Researcher: The target is alpha-ketoglutarate decarboxylase from Flavobacteriales.

Target sequence: MKKFIFLFTLLTCSIIFSQESDTNFWENVQFGGSFGLGFGNNSTTIAIAPSAIYNFNPSFALGLGAGYQYAKRGDFKNNVFSSSLLSFYNPIPEVQISAEFEQLFVNRTLGNIKDNFSYPALYLGAAYRVGRNISIGFRYDVLFDENQSIYGSAISPVFRVFF

Starting minibinder: DDPKHYVDVYTKNEDDLVPALAIAIAILEAASGDDDDAKEDLEILKQLLKIAKQFKKLKKKLKKKKN

A model of the two together, with the target as the first chain:
Amino acid sequence: MKKFIFLFTLLTCSIIFSQESDTNFWENVQFGGSFGLGFGNNSTTIAIAPSAIYNFNPSFALGLGAGYQYAKRGDFKNNVFSSSLLSFYNPIPEVQISAEFEQLFVNRTLGNIKDNFSYPALYLGAAYRVGRNISIGFRYDVLFDENQSIYGSAISPVFRVFF
Amino acid sequence: DDPKHYVDVYTKNEDDLVPALAIAIAILEAASGDDDDAKEDLEILKQLLKIAKQFKKLKKKLKKKKN
Repeated sequence: MKKFIFLFTLLTCSIIFSQESDTNFWENVQFGGSFGLGFGNNSTTIAIAPSAIYNFNPSFALGLGAGYQYAKRGDFKNNVFSSSLLSFYNPIPEVQISAEFEQLFVNRTLGNIKDNFSYPALYLGAAYRVGRNISIGFRYDVLFDENQSIYGSAISPVFRVFF
Repeated sequence: DDPKHYVDVYTKNEDDLVPALAIAIAILEAASGDDDDAKEDLEILKQLLKIAKQFKKLKKKLKKKKN
């Protein structure tokens, strides 16, 4: 259990440090994130999720992310923290397929009543590069549960900007 | 070139893409300045924003006719 996590961490660190020859670790790291907005009648959602990905080669990357979301609907207020594991695969440079695991931790309040719960999400996505600095795509939450998810839909259109 | 940064912008309300497109445009404008390659990308996003605004208007009209 903890020994396996320790060995996985050591193995990951060893792989990273062994890339000393012609490539520095930080040259393969991309910093980025996501930003989400939703406005409706008597509702507001704002989300931000910084992330870092490591590009092993032009076709494959892995990453980590952490996020915060504030969602208000009527008198319900949700403060949401999350952590994410990201993977990206480009079968060709213009097409990116993604898998992202996100564990959400929700602190919900209604007046004086508080309810805390957590749930997982697993997003499968695809994006196509439509310009030099933009891609358009979507992601689908395959674990979406209408009764538990704080999101209104399993599908999220995505506009990706590179800079 | 150098490693690039990225930002994914998505809507929490899939029926209205206007806020997400507006933010994506703002990010690209802020990050790229007067870059000619970015001008083409910005025009693509601005056309998408125009379409999203027209679609939002149409949906509103259709809801009024139903009721």

Modeller: However plausible they seem, all structures and binding effects here are predicted rather than measured.

Researcher: Pick the word for binding after the binder edits H5F+A20F+L21I: stronger or weaker?

Modeller: Much weaker, as predicted. In the parent sequence, binder His5 touches target Phe163 and hydrogen-bonds to Phe31's backbone, while binder Ala20 and Leu21, in the first helix, meet target Phe159. Phenylalanine cannot make histidine's side-chain bond, but the variant has no reliable placement, so the cause is uncertain.

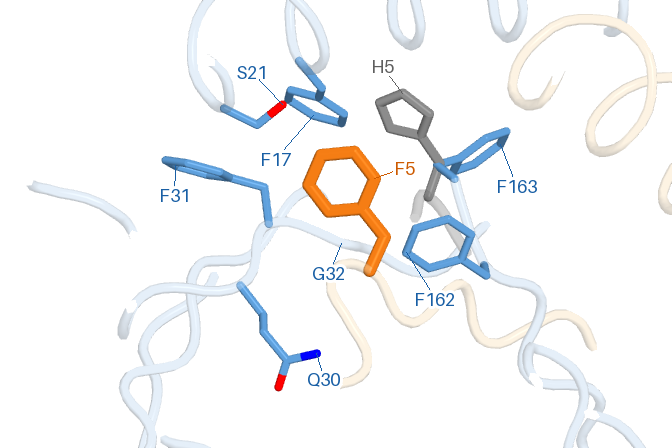
H5F near target Phe31 and Phe163, with the old side chain gray, the new one orange and target residues blue. Dashes in these pictures mark polar contacts in a single prediction; the discussion ignores those that don't recur across predictions.

Researcher: Could V9M+L48Y give the binder a tighter hold?

Modeller: No, the predicted hold is far looser. Binder Val9, in the strand, pairs its backbone with target Phe159, and binder Leu48, in the second helix, grazes target Ile136. The larger replacements may crowd the fit, though no dependable bound structure emerges.

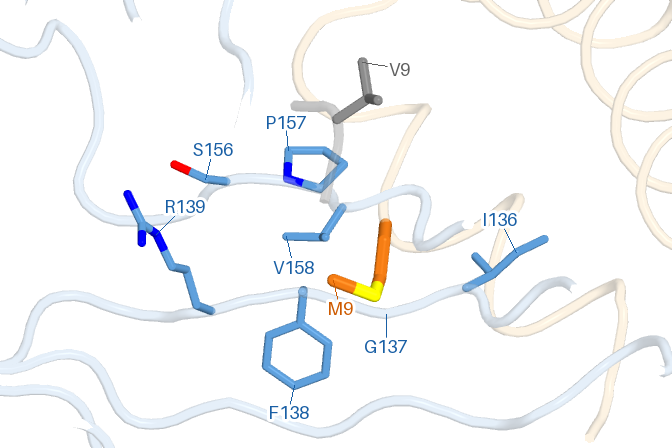
V9M overlaid on the parent's pose, near target Pro157 and Val158.

Researcher: Y6G+Y10F: good idea or bad idea for binding?

Modeller: Bad idea; predicted binding drops sharply. Both tyrosines sit in the binder's strand, Tyr6 against target Phe31, Ile53 and Phe162, and Tyr10 against target Ser34, Arg139 and Val158. The new contacts are unresolved, but glycine removes a whole ring and may loosen the strand.

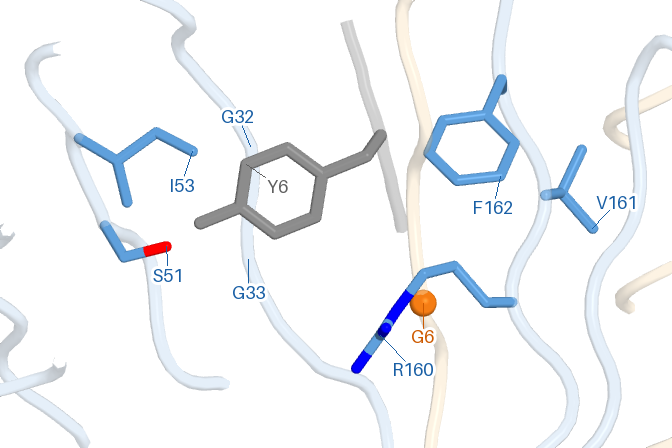
Y6G overlaid on the parent's pose, near target Ser51, Ile53 and Phe162.

Researcher: Sort H5W+I27Y into a bin: stronger binder, weaker binder or no change.

Modeller: A much weaker binder, by prediction. The binder's strand residue His5 and helix residue Ile27 both lean on target Phe163. Two bigger aromatics may not fit around that ring, although the variant cannot be placed well enough to tell.

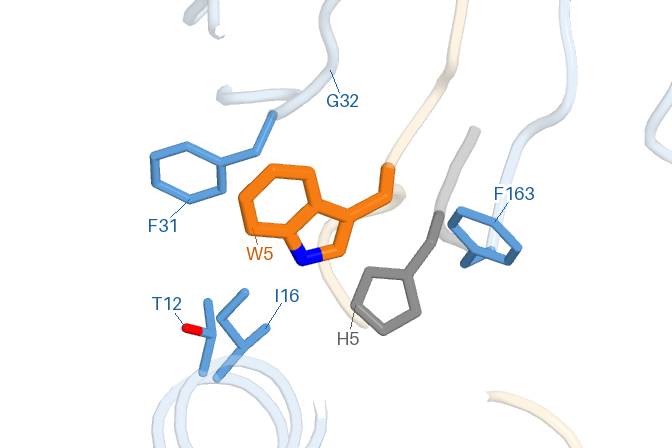
H5W near target Phe31, Gly32 and Phe163.

Researcher: Is the interaction likely to be reinforced by V7A+D8T?

Modeller: Yes, it is predicted to be reinforced, and this becomes the parent sequence. Both strand positions keep their backbone pairing. Binder Ala7 gives up valine's contact with target Phe163, and binder Thr8 replaces a salt bridge to target Arg160 with a hydrogen bond. Further along, binder Thr11 gains backbone pairing with target Pro157. Threonine's preference for strands may help, but the two edits aren't separated.

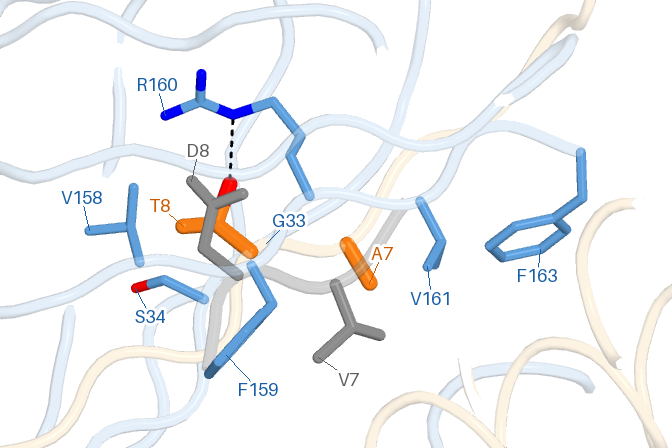
V7A+D8T near target Ser34, Arg160, Val161 and Phe163.

Researcher: Is binding stronger or weaker with D16L+A30S?

Modeller: Weaker, in the prediction. In the binder's loop, Leu16 adds contact with target Leu37 but loses aspartate's hydrogen bond to the backbone of target Phe39, which may be a poor trade. Binder position 30 makes no lasting target contact either way.

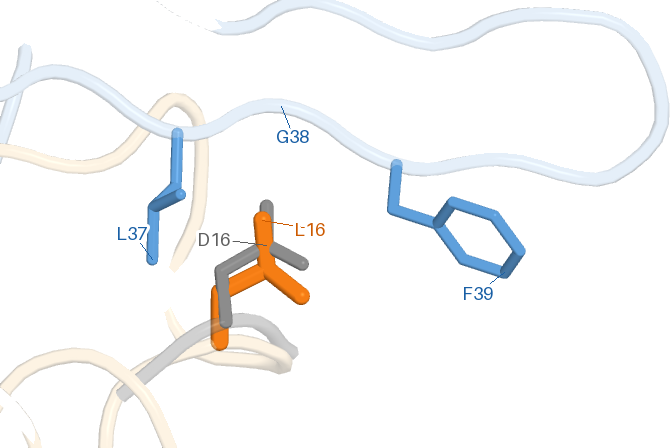
D16L near target Leu37, Gly38 and Phe39.

Researcher: Might K4L+L21R tighten the hold?

Modeller: No, the modelled hold loosens greatly. Binder Lys4 pairs its backbone with target Phe31 and Phe163, and binder Leu21 rests on target Phe159. Arginine would bring charge to that oily patch, a possible cause that stays uncertain without a trustworthy bound structure.

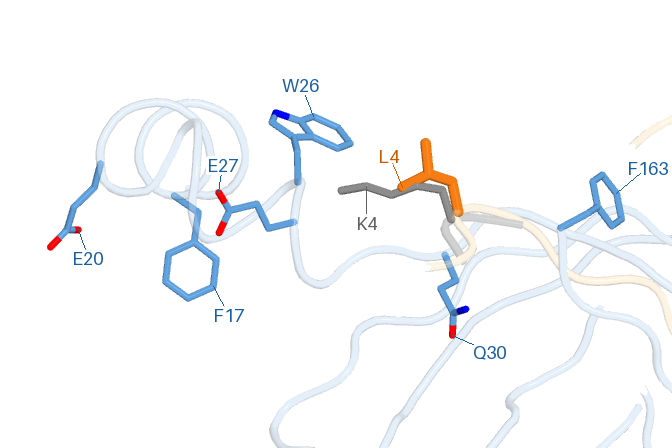
K4L near target Glu27, Gln30 and Phe163.

Researcher: Is D1S+D16N a good or bad idea?

Modeller: Good idea; predicted affinity rises, and both edits join the parent sequence. Binder Asn16 reaches target Leu37, as leucine does, yet keeps the hydrogen bond to target Phe39. A neutral polar group may suit this nonpolar stretch with its exposed backbone. Binder Ser1 has no persistent target contact, though it could still contribute.

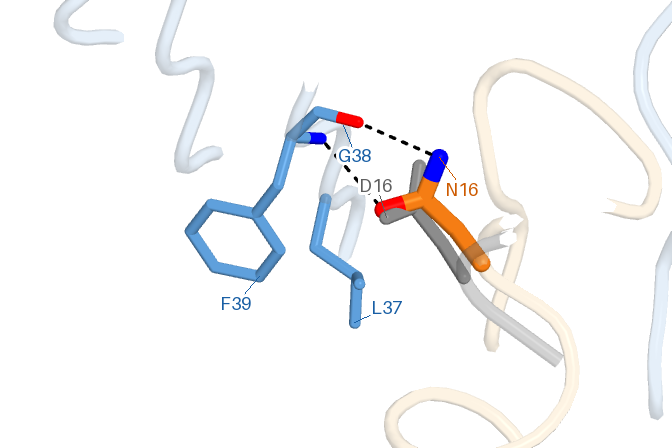
D16N near target Leu37, Gly38 and Phe39.

Researcher: Where does Y6T+T11F belong: stronger, weaker or unchanged?

Modeller: Far weaker, as computed. Binder Thr6 keeps its strand pairing but loses tyrosine's packing against target Phe31, Gly32 and Ile53, and its hydrogen bond to Ser51. Binder Phe11 reaches target Phe159 but drops bonds to Leu37 and Ser156. The added ring contact apparently cannot cover these losses.

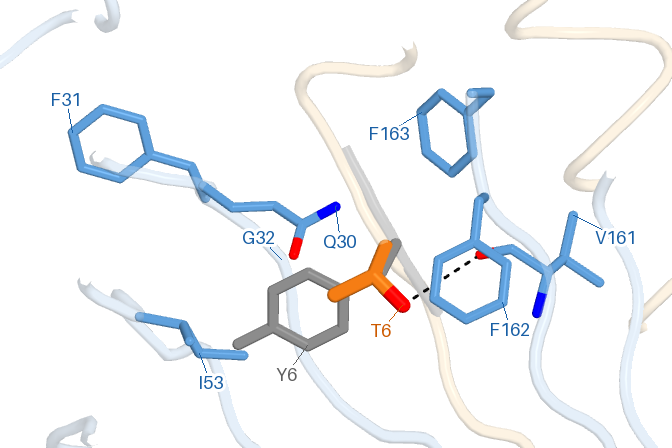
Y6T near target Phe31, Ile53 and Phe162.

Researcher: Would P3G+K12R+D41S reinforce the interaction?

Modeller: No, it is expected to be undermined. Binder Gly3, just before the strand, loses proline's contacts with target Phe162 and Phe163. Binder Arg12 adds contacts with target Gly38 and Ser153, while binder Ser41 shifts its packing from target Gly131 and Arg132 to Asn133. Binder Lys4 also stops pairing with target Phe31, so the strand's start may be fraying.

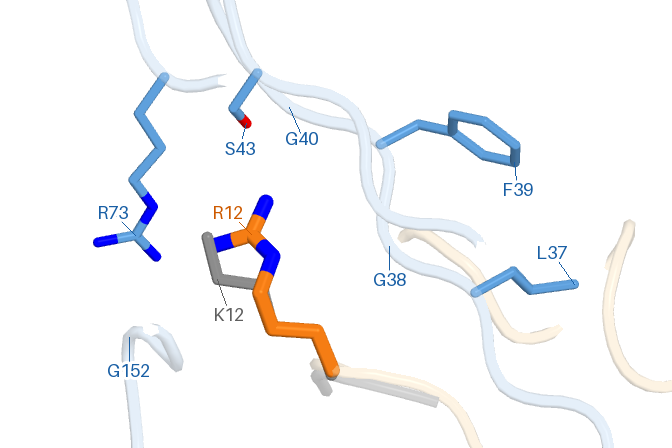
K12R near target Leu37, Gly38 and Phe39.

Researcher: Which word fits binding with T8R+N16R: stronger or weaker?

Modeller: Much weaker, by prediction. Binder Thr8 hydrogen-bonds to target Arg160, and binder Asn16 to target Phe39. Arginine might be repelled at the first site and too long for the second, but the variant has no credible placement to check.

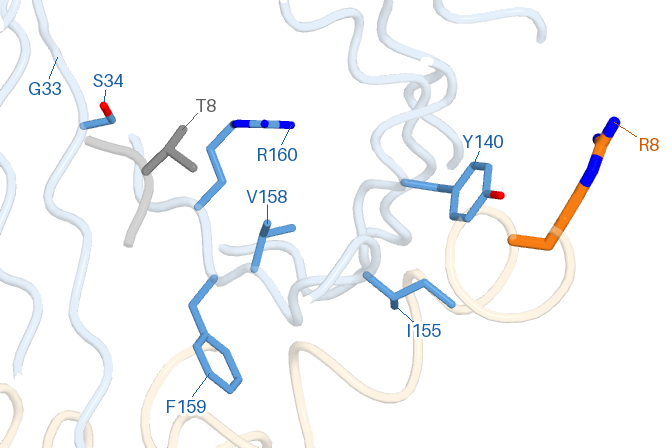
T8R overlaid on the parent's pose, near target Ser34 and Arg160.

Researcher: Could Y10F+A20F give a firmer grip?

Modeller: No, the predicted grip is far looser. Without its hydroxyl, binder residue 10 keeps its strand pairing but loses target Arg139 and Val158. Binder Phe20 meets only target Phe159, as alanine does, while binder Ile27 leaves target Phe163. The bulk may displace the helix, though either edit could be responsible.

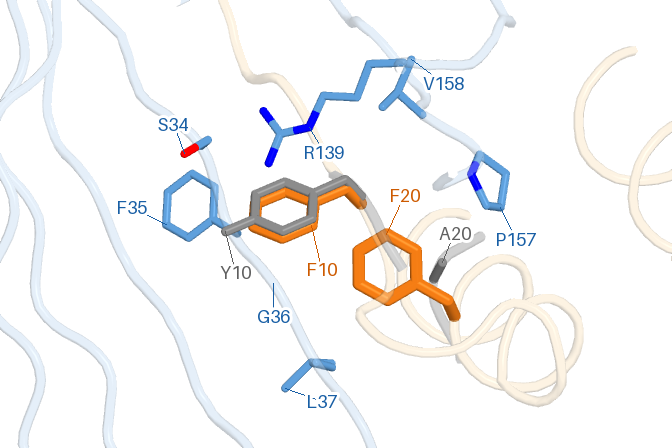
Y10F+A20F near target Ser34, Arg139 and Val158.

Researcher: A31D+D37E: good or bad for binding?

Modeller: Bad; computed binding drops. Binder residue 31 still touches target Phe163, and binder residue 37, in the second helix, keeps its salt bridge to target Arg132. The contacts don't explain the drop, though a carboxylate beside a phenyl ring may be costly.

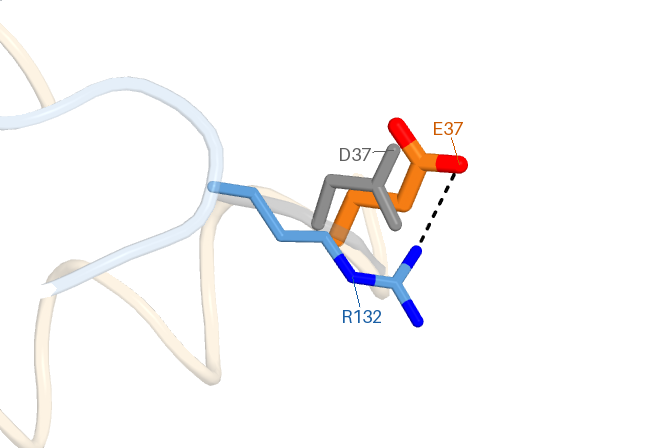
D37E beside target Arg132.

Researcher: How would you class T11Q+K12Y+A24L: stronger, weaker or no change?

Modeller: Much weaker, as modelled. Binder Tyr12 gains packing against target Thr45 and Tyr151, and binder Leu24 settles against target Val161. However, binder Gln11 loses hydrogen bonds to target Leu37 and Ser156, and binder Tyr10 loses packing against target Phe35 and Gly36. The larger side chains may unseat the strand's end.

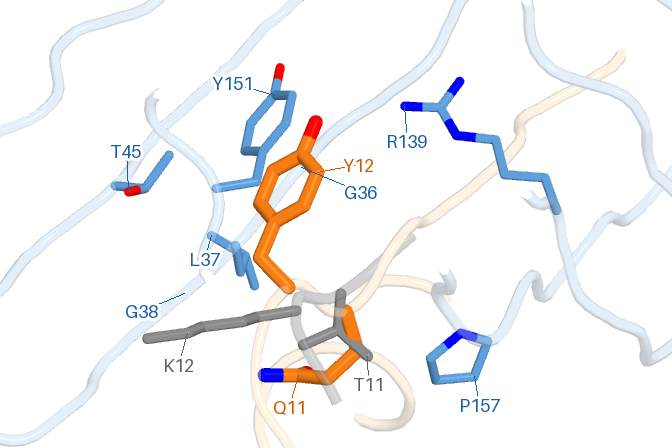
T11Q+K12Y near target Leu37, Thr45, Tyr151 and Pro157.

Researcher: Is T11L+I23Y likely to strengthen the interaction?

Modeller: No, it is predicted to be badly undermined. Binder Thr11 hydrogen-bonds to the backbone of target Leu37, which binder Ile23 touches from the helix. Leucine lacks the hydroxyl and tyrosine may crowd the site, but the bound arrangement is too uncertain to say.

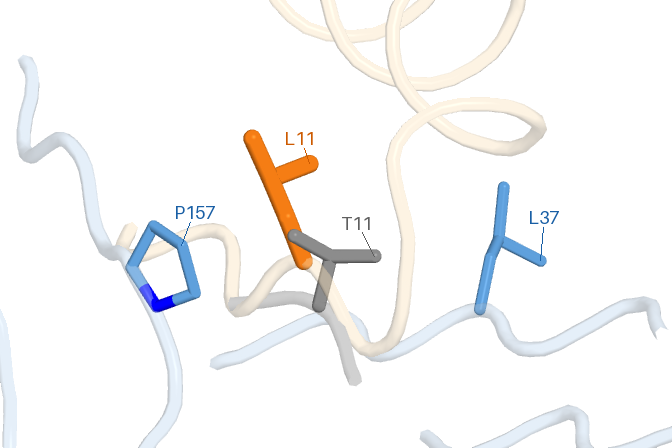
T11L near target Leu37 and Pro157.

Researcher: Stronger or weaker binding with Y6F+A20D?

Modeller: Far weaker, in the prediction. Binder Phe6 keeps the ring's packing but loses the hydrogen bond to target Ser51. Binder Asp20 sets a charge against target Phe159, where shedding water is probably costly. Either change could account for the loss.

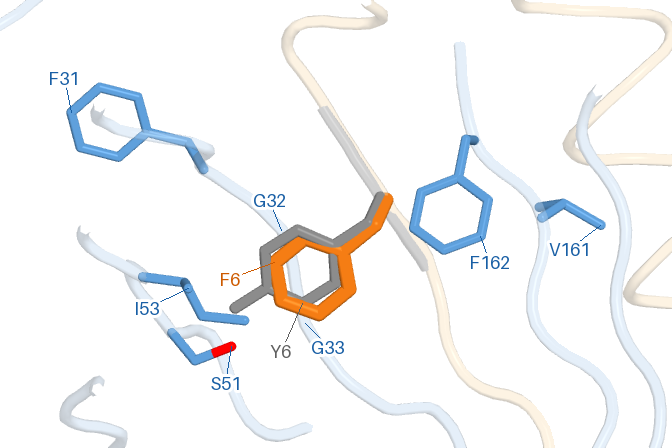
Y6F near target Ser51, Ile53 and Phe162.

Researcher: Could K12H+L17I+L28Y give a tighter hold?

Modeller: Yes, the predicted hold is tighter, and all three edits are kept. Binder His12 exchanges backbone pairing with target Leu37 for packing against Tyr151 and hydrogen bonds to Ser153 and Ser156. Binder Ile17 retains target Pro157 and Phe159. Where binder Leu28 only brushes the surface, Tyr28 lies against target Asn133, Ile134 and Val161. A compact polar ring in the loop and a better-filled gap beside the helix may both help.

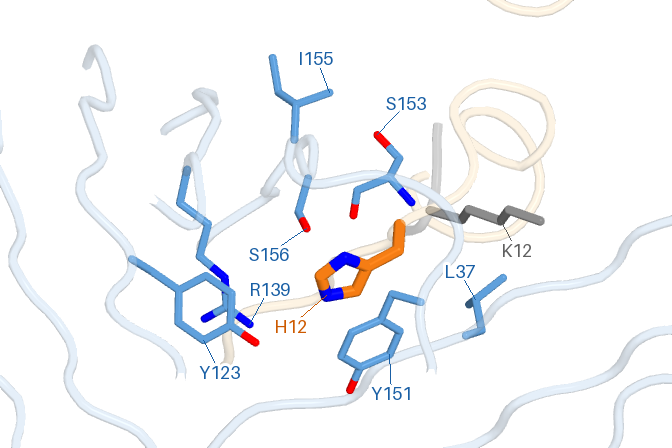
K12H near target Tyr151, Ser153 and Ser156.

Researcher: Which design is best overall?

Modeller: The one from that trial, carrying D1S+V7A+D8T+K12H+D16N+L17I+L28Y. It is predicted to bind far better than the start, with a confidently modelled interface.

Final sequence: SDPKHYATVYTHNEDNIVPALAIAIAIYEAASGDDDDAKEDLEILKQLLKIAKQFKKLKKKLKKKKN

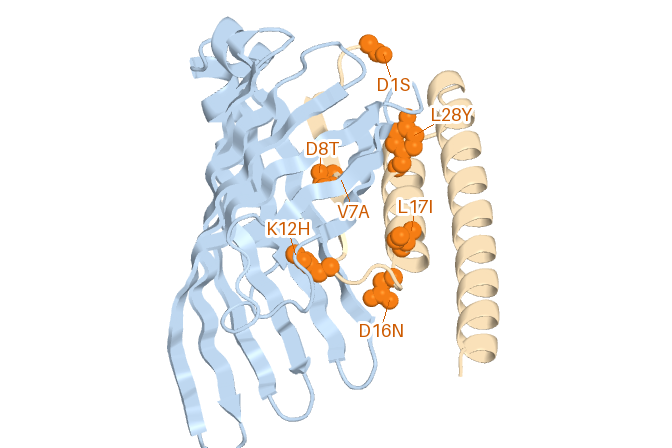
The whole final complex, with the target pale blue, the binder pale orange and changed side chains as orange spheres.

Researcher: What does this target want from a binder?

Modeller: The predictions favor a binder strand, residues 4 to 11, paired between target Phe31 to Leu37 on one side and Pro157 to Phe163 on the other. Side-chain preferences are inferences, since every trial combines edits. Along that strand they point to tyrosine at 6 and 10 for broad packing, and compact, hydrogen-bonding threonine at 8 and 11. In the binder's loops, Pro3 supplies packing, while His12 and Asn16 combine packing with hydrogen bonds.

In the binder's helices, the predictions favor nonpolar residues at 17, 21, 23 and 27 over the target's oily face, small alanines at 20 and 31, and a larger ring at 28. Acidic residues at 37 and 41 meet the target's Arg132 loop. The changes to avoid are charge against target Phe159 or Phe163, arginine facing target Arg160, loss of the tyrosine hydroxyls, and extra bulk at binder positions 5, 11 and 20.